Student: What surface does this nanobody cover on the DUF1292 domain-containing protein from Clostridium?

Target: MTVNSVMAFRDEQGNRIEYKILDEIIVNKTGYLIMSPVNNAEAYEFYKLKFDKHMDEELLSVDDNKEIEMVKNASHLKF

Starting nanobody: QVQLQESGGGLVQPGGSLTLSCAASGYTSGIKNFGWFRQAPGKENEGVAAISSFAGITTYADSVKGRFTISRDNAKDTVYLRMNSLKPEDTAIYYCASIDIVIRRGESYRYWGQGTQVTVSS

Here is the predicted structure of the unmutated complex.
């Protein structure tokens, strides 16, 4: 529903940052976003969605290479 | 400016069902997460369910899993909590809450409704 949308997010300091949502994927009940900063369309960033015990959702960077490859393989995007 | 209005609370017998609604208004752009929280007399506020703006992923408190369902209608900016198999311990004021999604570490929910009473009694 949000793929190809430009969306505003806040960073940890509260600054507004805009991303284009390139893909949304669910793998093993975990949600993932592939998105790029609006000012750098060639950069791909991988985030996973996580709820904590207080029902707050975070976007956490995906840094593990195996997890990144899993997300890439599930995506409709070509890398 | 985001405003949240809950509705659908009331008195119901044990084993009954209710559906709560939360209408969001005043938001312009951006994606917002929604959560349902409740506060019973003499207890702290607890998270009941939340729904992500992405991928439709949901989470539930263990005490309500299998009985409650959160859903959203993005066209109406409305979030629902369907409550089945209600028990007296579900009696509480239920609050809808919302927040913008933040990268890395989330903040506590920023926008809150005024609450709707759910009473489950025989």
């Amino acid at each position: 529903m949000t793929v190809n949308s430009v969306m505003a997010f806040r960073d940890e300091q509260g600054n507004r940052i805009e991303y284009k949502i390139l893909d949304e994927i669910i793998v093993n009940k975990t949600g993932y976003l592939i998105m790029s900063p609006v000012n750098n369309a060639e950069a791909y960033e991988f985030y996973k969605l996580k709820f904590d015990k207080h029902m707050d959702e975070e976007l956490l960077s995906v840094d593990d290479n195996k997890e990144i490859e899993m997300v890439k393989n599930a995506s409709h995007l070509k890398f | 400016q985001v405003q949240l209005q809950e509705s659908g609370g009331g008195l119901v017998q044990p084993g009954g069902s209710l559906t709560l609604s939360c209408a969001a208004s005043g938001y312009t752009s951006g994606i917002k997460n929604f959560g349902w929280f409740r506060q019973a007399p003499g207890k702290e506020n607890e998270g009941v369910a939340a729904i992500s703006s992405f991928a439709g992923i949901t989470t539930y408190a263990d005490s309500v899993k299998g009985r409650f369902t959160i859903s959203r209608d993005n066209a109406k900016d409305t979030v629902y909590l369907r409550m089945n198999s209600l028990k007296p311990e579900d009696t509480a004021i239920y609050y809808c809450a919302s927040i913008d999604i933040v990268i890395r570490r989330g903040e506590s929910y920023r926008y809150w409704g005024q609450g709707t009473q759910v009473t489950v009694s025989s």

Tutor: Mostly strands, where the target's nonpolar Phe9, Leu49, Phe51 and Leu59 lie alongside its charged Arg10 and Glu57. All structures and outcomes here are computed, with no experimental check. Numbering is sequential along each chain, not by an antibody scheme, and every substitution is in the binder.

Student: Arg105 in CDR3 rests against target Glu58. Is p.Arg105Gly predicted to bind more strongly, more weakly or the same?

Tutor: More strongly, so it becomes the parent sequence. Gly105 only grazes Glu58, but binder Arg104 gains hydrogen bonds to target Tyr19 and Tyr47. Despite losses elsewhere, glycine may let the loop settle better.

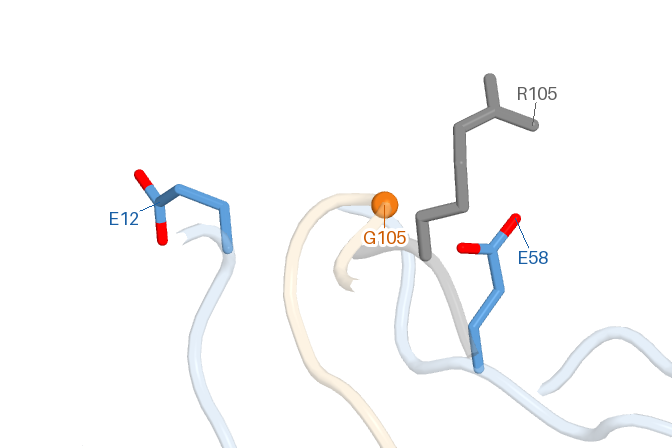
p.Arg105Gly near target Glu12 and Glu58, with the old side chain gray, the new orange and target residues blue. Dashes in these pictures mark polar contacts in a single prediction; the text follows the consensus of the predictions, so the two can differ.

Student: In CDR2, Phe54 touches target Met1, Phe9, Glu24, Leu33 and Leu49, while Ala55 meets Ile26 and hydrogen-bonds through its backbone to Glu24. Summarise p.Phe54Leu/p.Ala55His.

Tutor: Predicted binding is essentially unaltered, so the parent sequence stays. Leu54 keeps only target Met1 and Leu49; His55 meets Gly31 and Leu49. Their separate effects are unknown.

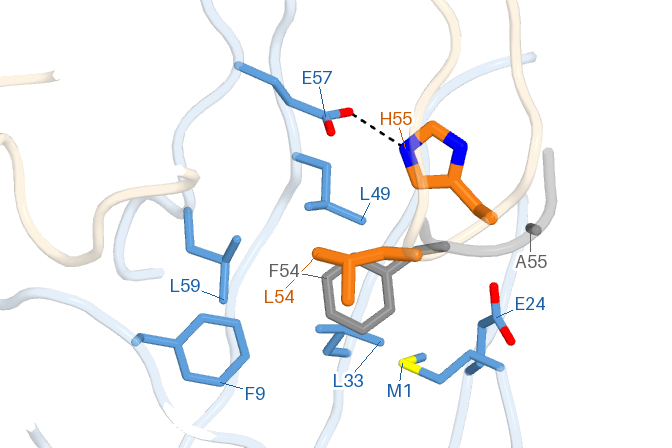
p.Phe54Leu/p.Ala55His near target Phe9, Glu24, Leu33 and Leu49.

Student: Gly106 in CDR3 brushes target Glu12. Is the effect of p.Gly106Pro positive, negative or null?

Tutor: Negative for predicted affinity. Pro106 reaches target Glu58, but binder Arg110 loses its bonds to target His54 and Asp56. Proline's rigid ring probably reshapes the loop.

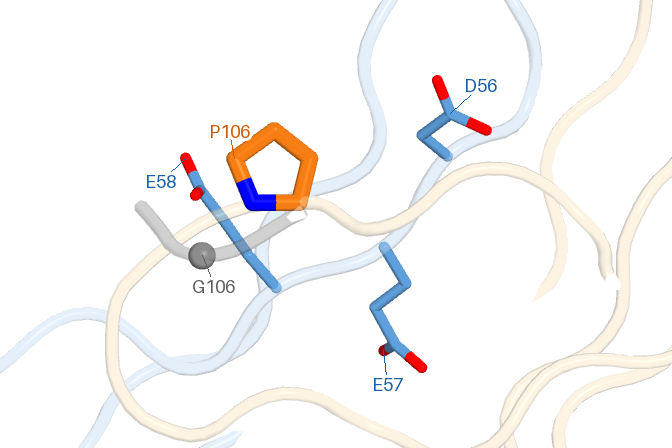
p.Gly106Pro near target Asp56, Glu57 and Glu58, with the old binder overlaid on the new pose.

Student: Asn33 in CDR1 hydrogen-bonds to target Glu57. How does p.Asn33Leu compare with the parent sequence?

Tutor: It is predicted to bind more weakly. Its placement is too uncertain to read contacts from, but leucine's side chain cannot hydrogen-bond, which may explain the loss.

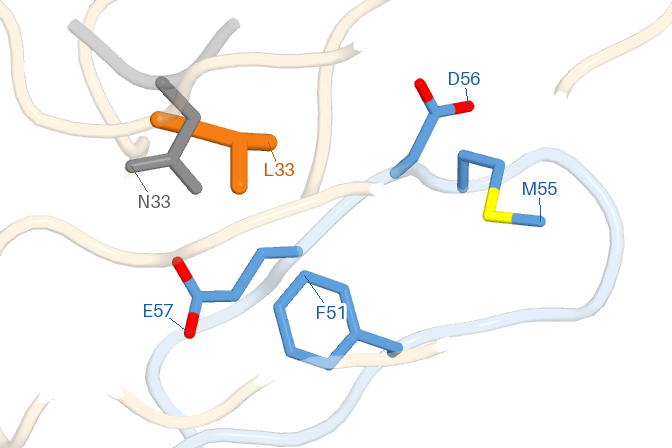
p.Asn33Leu near target Phe51, Met55 and Glu57.

Student: Val102 in CDR3 touches target Glu58 and pairs backbones with Leu59. Does p.Val102Phe affect binding?

Tutor: It doesn't appear to, in the predictions. The ring leans on target Arg10 instead, and the backbone pairing survives, perhaps mattering more than the side chain.

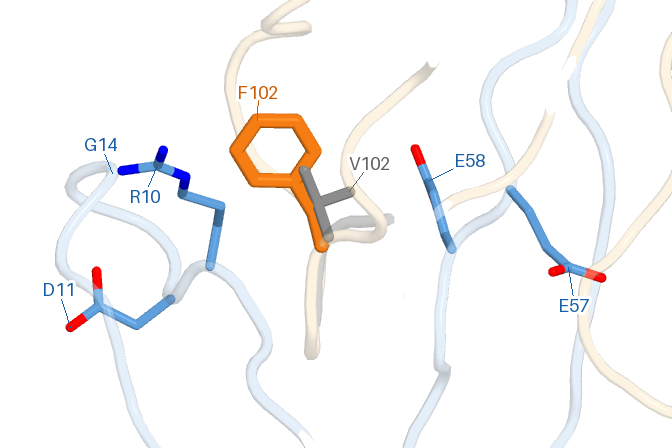
p.Val102Phe near target Arg10, Glu57 and Glu58.

Student: Ser108 in CDR3 hydrogen-bonds to target Asp56. Is p.Ser108Asn stronger, weaker or unchanged?

Tutor: No real change is predicted. Asn108 lies against target Asp56 and bonds to Glu57's backbone, apparently an even trade.

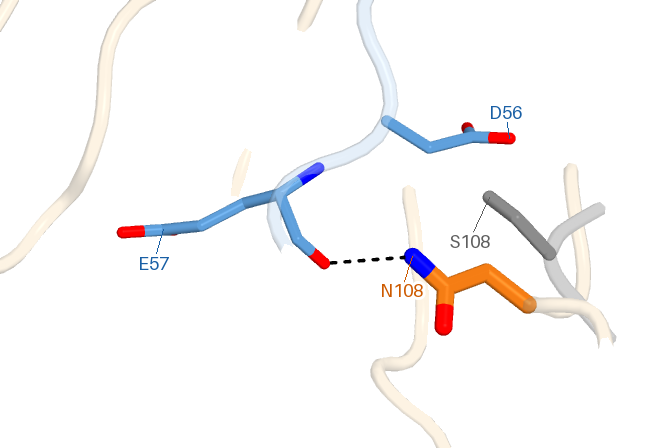
p.Ser108Asn beside target Asp56 and Glu57.

Student: Ile31 in CDR1 contacts target Met7, and Ser108 still bonds to Asp56. What follows from p.Ile31Leu/p.Ser108Gly?

Tutor: Computed binding is about the same, and neither is kept. Leu31 retains target Met7, while Gly108 has no lasting contact, suggesting that serine's bond is dispensable.

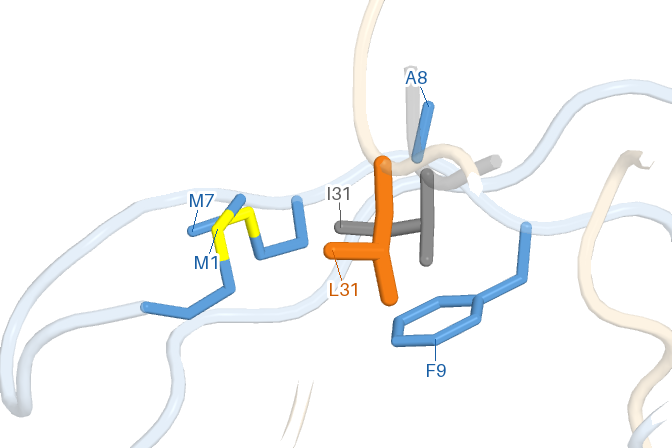
p.Ile31Leu near target Met1, Met7, Ala8 and Phe9.

Student: Back to Asn33 and its bond to target Glu57: is p.Asn33Gln positive, negative or null?

Tutor: Positive for predicted affinity, making it the new parent sequence. Gln33 touches target Phe51 and Glu57 and hydrogen-bonds to the backbone of Met55 and Glu57. An extra methylene plausibly extends the amide's reach while preserving the polarity leucine lacks.

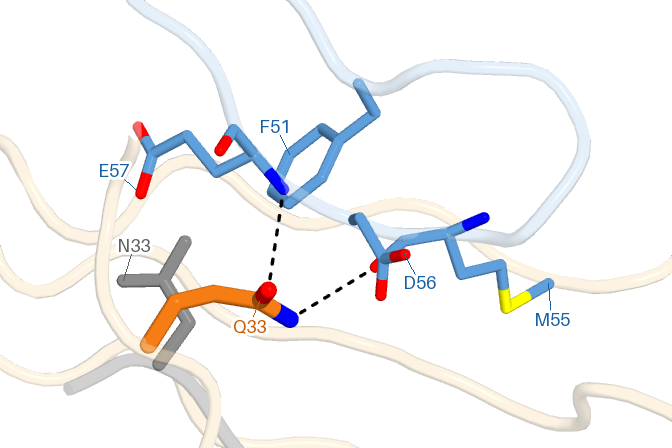
p.Asn33Gln near target Phe51, Met55 and Glu57.

Student: Ile31 still sits against target Met7. How does p.Ile31Asn compare?

Tutor: It is predicted to bind far more weakly. Asn31 keeps target Met7, but binder Ile101 leaves target Phe9 and binder Val102 loses its pairing with target Leu59. This parent sequence may rely on a nonpolar anchor here.

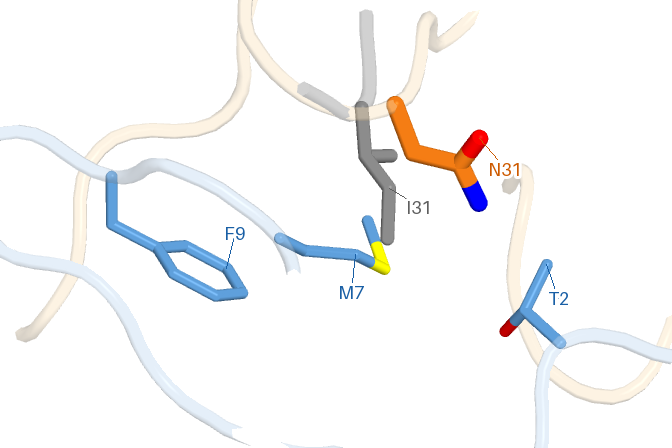
p.Ile31Asn near target Thr2, Met7 and Phe9.

Student: Ile57 in CDR2 touches target Phe51. Does p.Ile57Val matter?

Tutor: It seems to: modelled binding weakens. Val57 still meets Phe51, and binder Ser108 eases off target Asp56. These contacts don't clearly explain the drop.

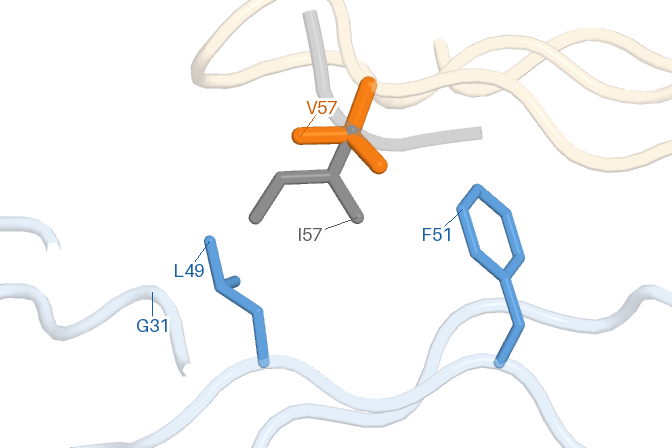
p.Ile57Val near target Gly31, Leu49 and Phe51.

Student: Arg110 in CDR3 forms a salt bridge with target Asp56 and bonds to His54's backbone. Is p.Arg110Phe stronger, weaker or unchanged?

Tutor: Weaker, by prediction. Phe110 lies against target Asp56 but makes neither bond; an uncharged ring probably suits this acidic spot poorly.

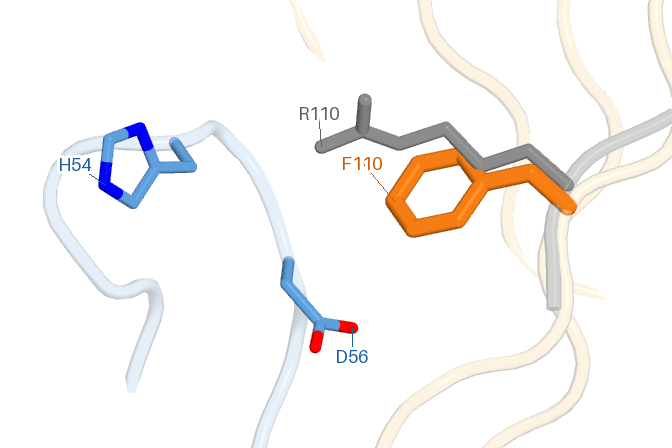
p.Arg110Phe beside target His54 and Asp56.

Student: Gly106 skims target Asp11 and Glu12. Summarise p.Gly106Arg.

Tutor: Predicted binding is greatly reduced. Arg106 forms salt bridges with target Asp52 and Glu58, yet binder Val102 and Arg104 lose their bonds to target Leu59 and Tyr19, respectively. As with proline, the loop may need glycine's flexibility.

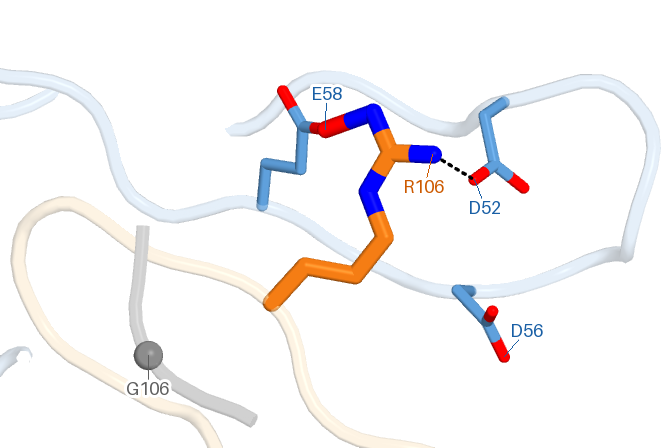
p.Gly106Arg near target Asp52, Asp56 and Glu58, with the old binder overlaid on the new pose.

Student: Gly30 in CDR1 grazes target Met7 and Ala8, while Ala55 touches Ile26 and bonds to Glu24. What is the effect of p.Gly30Leu/p.Ala55Leu?

Tutor: Positive for predicted affinity, and both join the parent sequence. Leu30 nestles against target Ala8, Phe9, Arg10 and Arg16; Leu55 meets Glu24 and Ile26, without the bond. Binder Ile31 now touches target Phe9 and pairs backbones with Ala8. Burying more surface may help, though neither substitution can be credited alone.

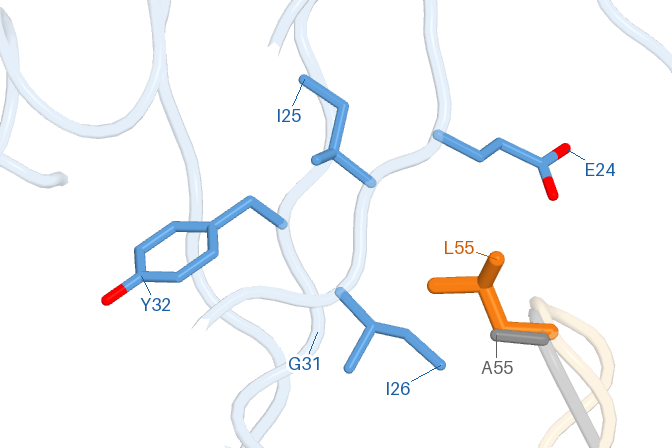
p.Ala55Leu near target Glu24, Ile26 and Tyr32.

Student: With Ile31 now against target Met1, Met7 and Phe9 and paired with Ala8, how does p.Ile31Asn compare?

Tutor: This time it is predicted to bind much as the parent sequence does, and isn't kept. Asn31 retains target Met7 and the pairing, and adds a bond to Ala8's backbone. Neighbouring binder Leu30 may now supply the anchor.

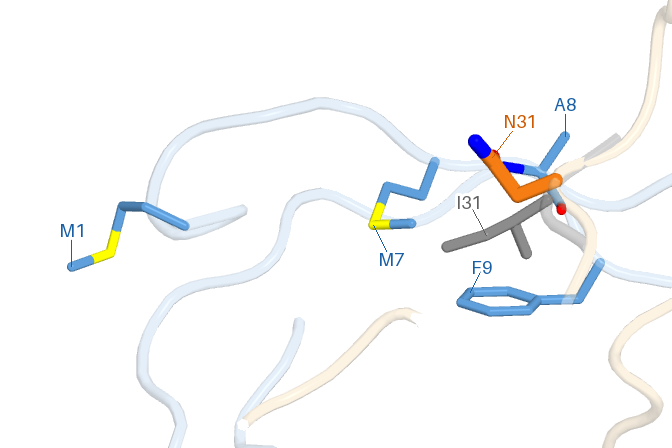
p.Ile31Asn near target Met1, Met7, Ala8 and Phe9.

Student: Gly105 lightly touches target Glu12, Leu59 and Leu60. Does p.Gly105Phe affect binding?

Tutor: It seems to: predicted binding weakens sharply. Phe105 rests on target Glu12, while binder Leu30 and Ile101 lose target Arg16 and Phe9, respectively. Bulk here, as with the original arginine, probably hinders the loop's fit.

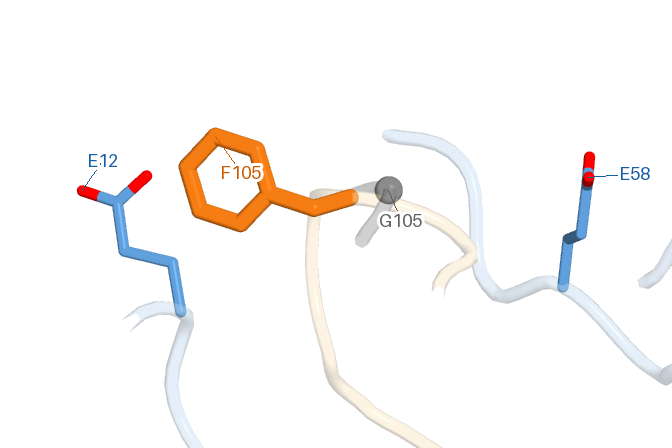
p.Gly105Phe near target Glu12 and Glu58.

Student: Ile103 in CDR3 sits among target Phe9, Ile17, Tyr19, Met35, Tyr47 and Leu59, pairing backbones with Arg10; Gly105 makes those light contacts. Is p.Ile103Leu/p.Gly105Phe stronger, weaker or unchanged?

Tutor: Far weaker, by prediction. Leu103 keeps isoleucine's contacts, and Phe105 again meets target Glu12. Phenylalanine alone gives a large drop, so it is the likelier cause.

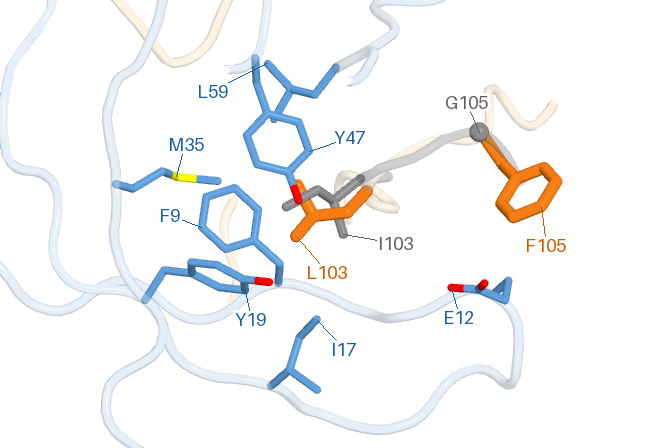
p.Ile103Leu/p.Gly105Phe near target Phe9, Glu12, Tyr19, Tyr47 and Leu59.

Student: Which design is best overall?

Tutor: The one carrying p.Gly30Leu/p.Asn33Gln/p.Ala55Leu/p.Arg105Gly. It is predicted to bind far better than the start, with moderate confidence in its interface.

Final sequence: QVQLQESGGGLVQPGGSLTLSCAASGYTSLIKQFGWFRQAPGKENEGVAAISSFLGITTYADSVKGRFTISRDNAKDTVYLRMNSLKPEDTAIYYCASIDIVIRGGESYRYWGQGTQVTVSS

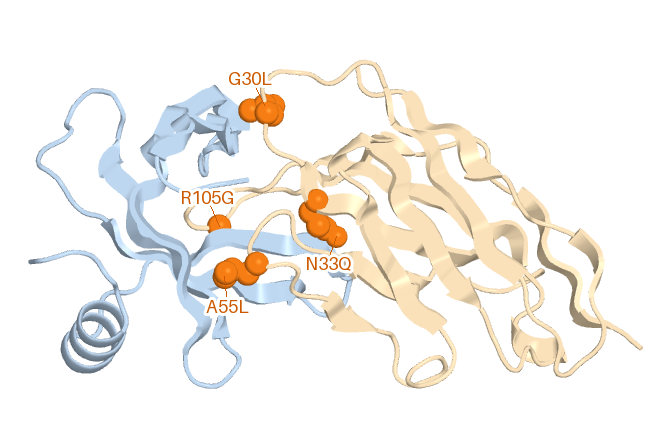
The final complex, target pale blue and binder pale orange, with side chains that differ from the start as orange spheres.

Student: What does this target want from a binder?

Tutor: The predictions favor nonpolar binder residues around target Phe9, including Leu30, Ile101 and Ile103, with CDR3 backbone pairing to target Arg10 and Leu59. They favor the binder leucines at 30 and 55 as a pair, isoleucine at 57, glutamine at 33 to bond with the target's backbone, arginine at 110 facing target Asp56, and glycines at 105 and 106. Binder positions 102 and 108 appear tolerant.

They disfavor bulk or rigidity at those glycines, even with new salt bridges, as well as leucine at 33, valine at 57, phenylalanine at 110, and asparagine at 31 without the leucine pair.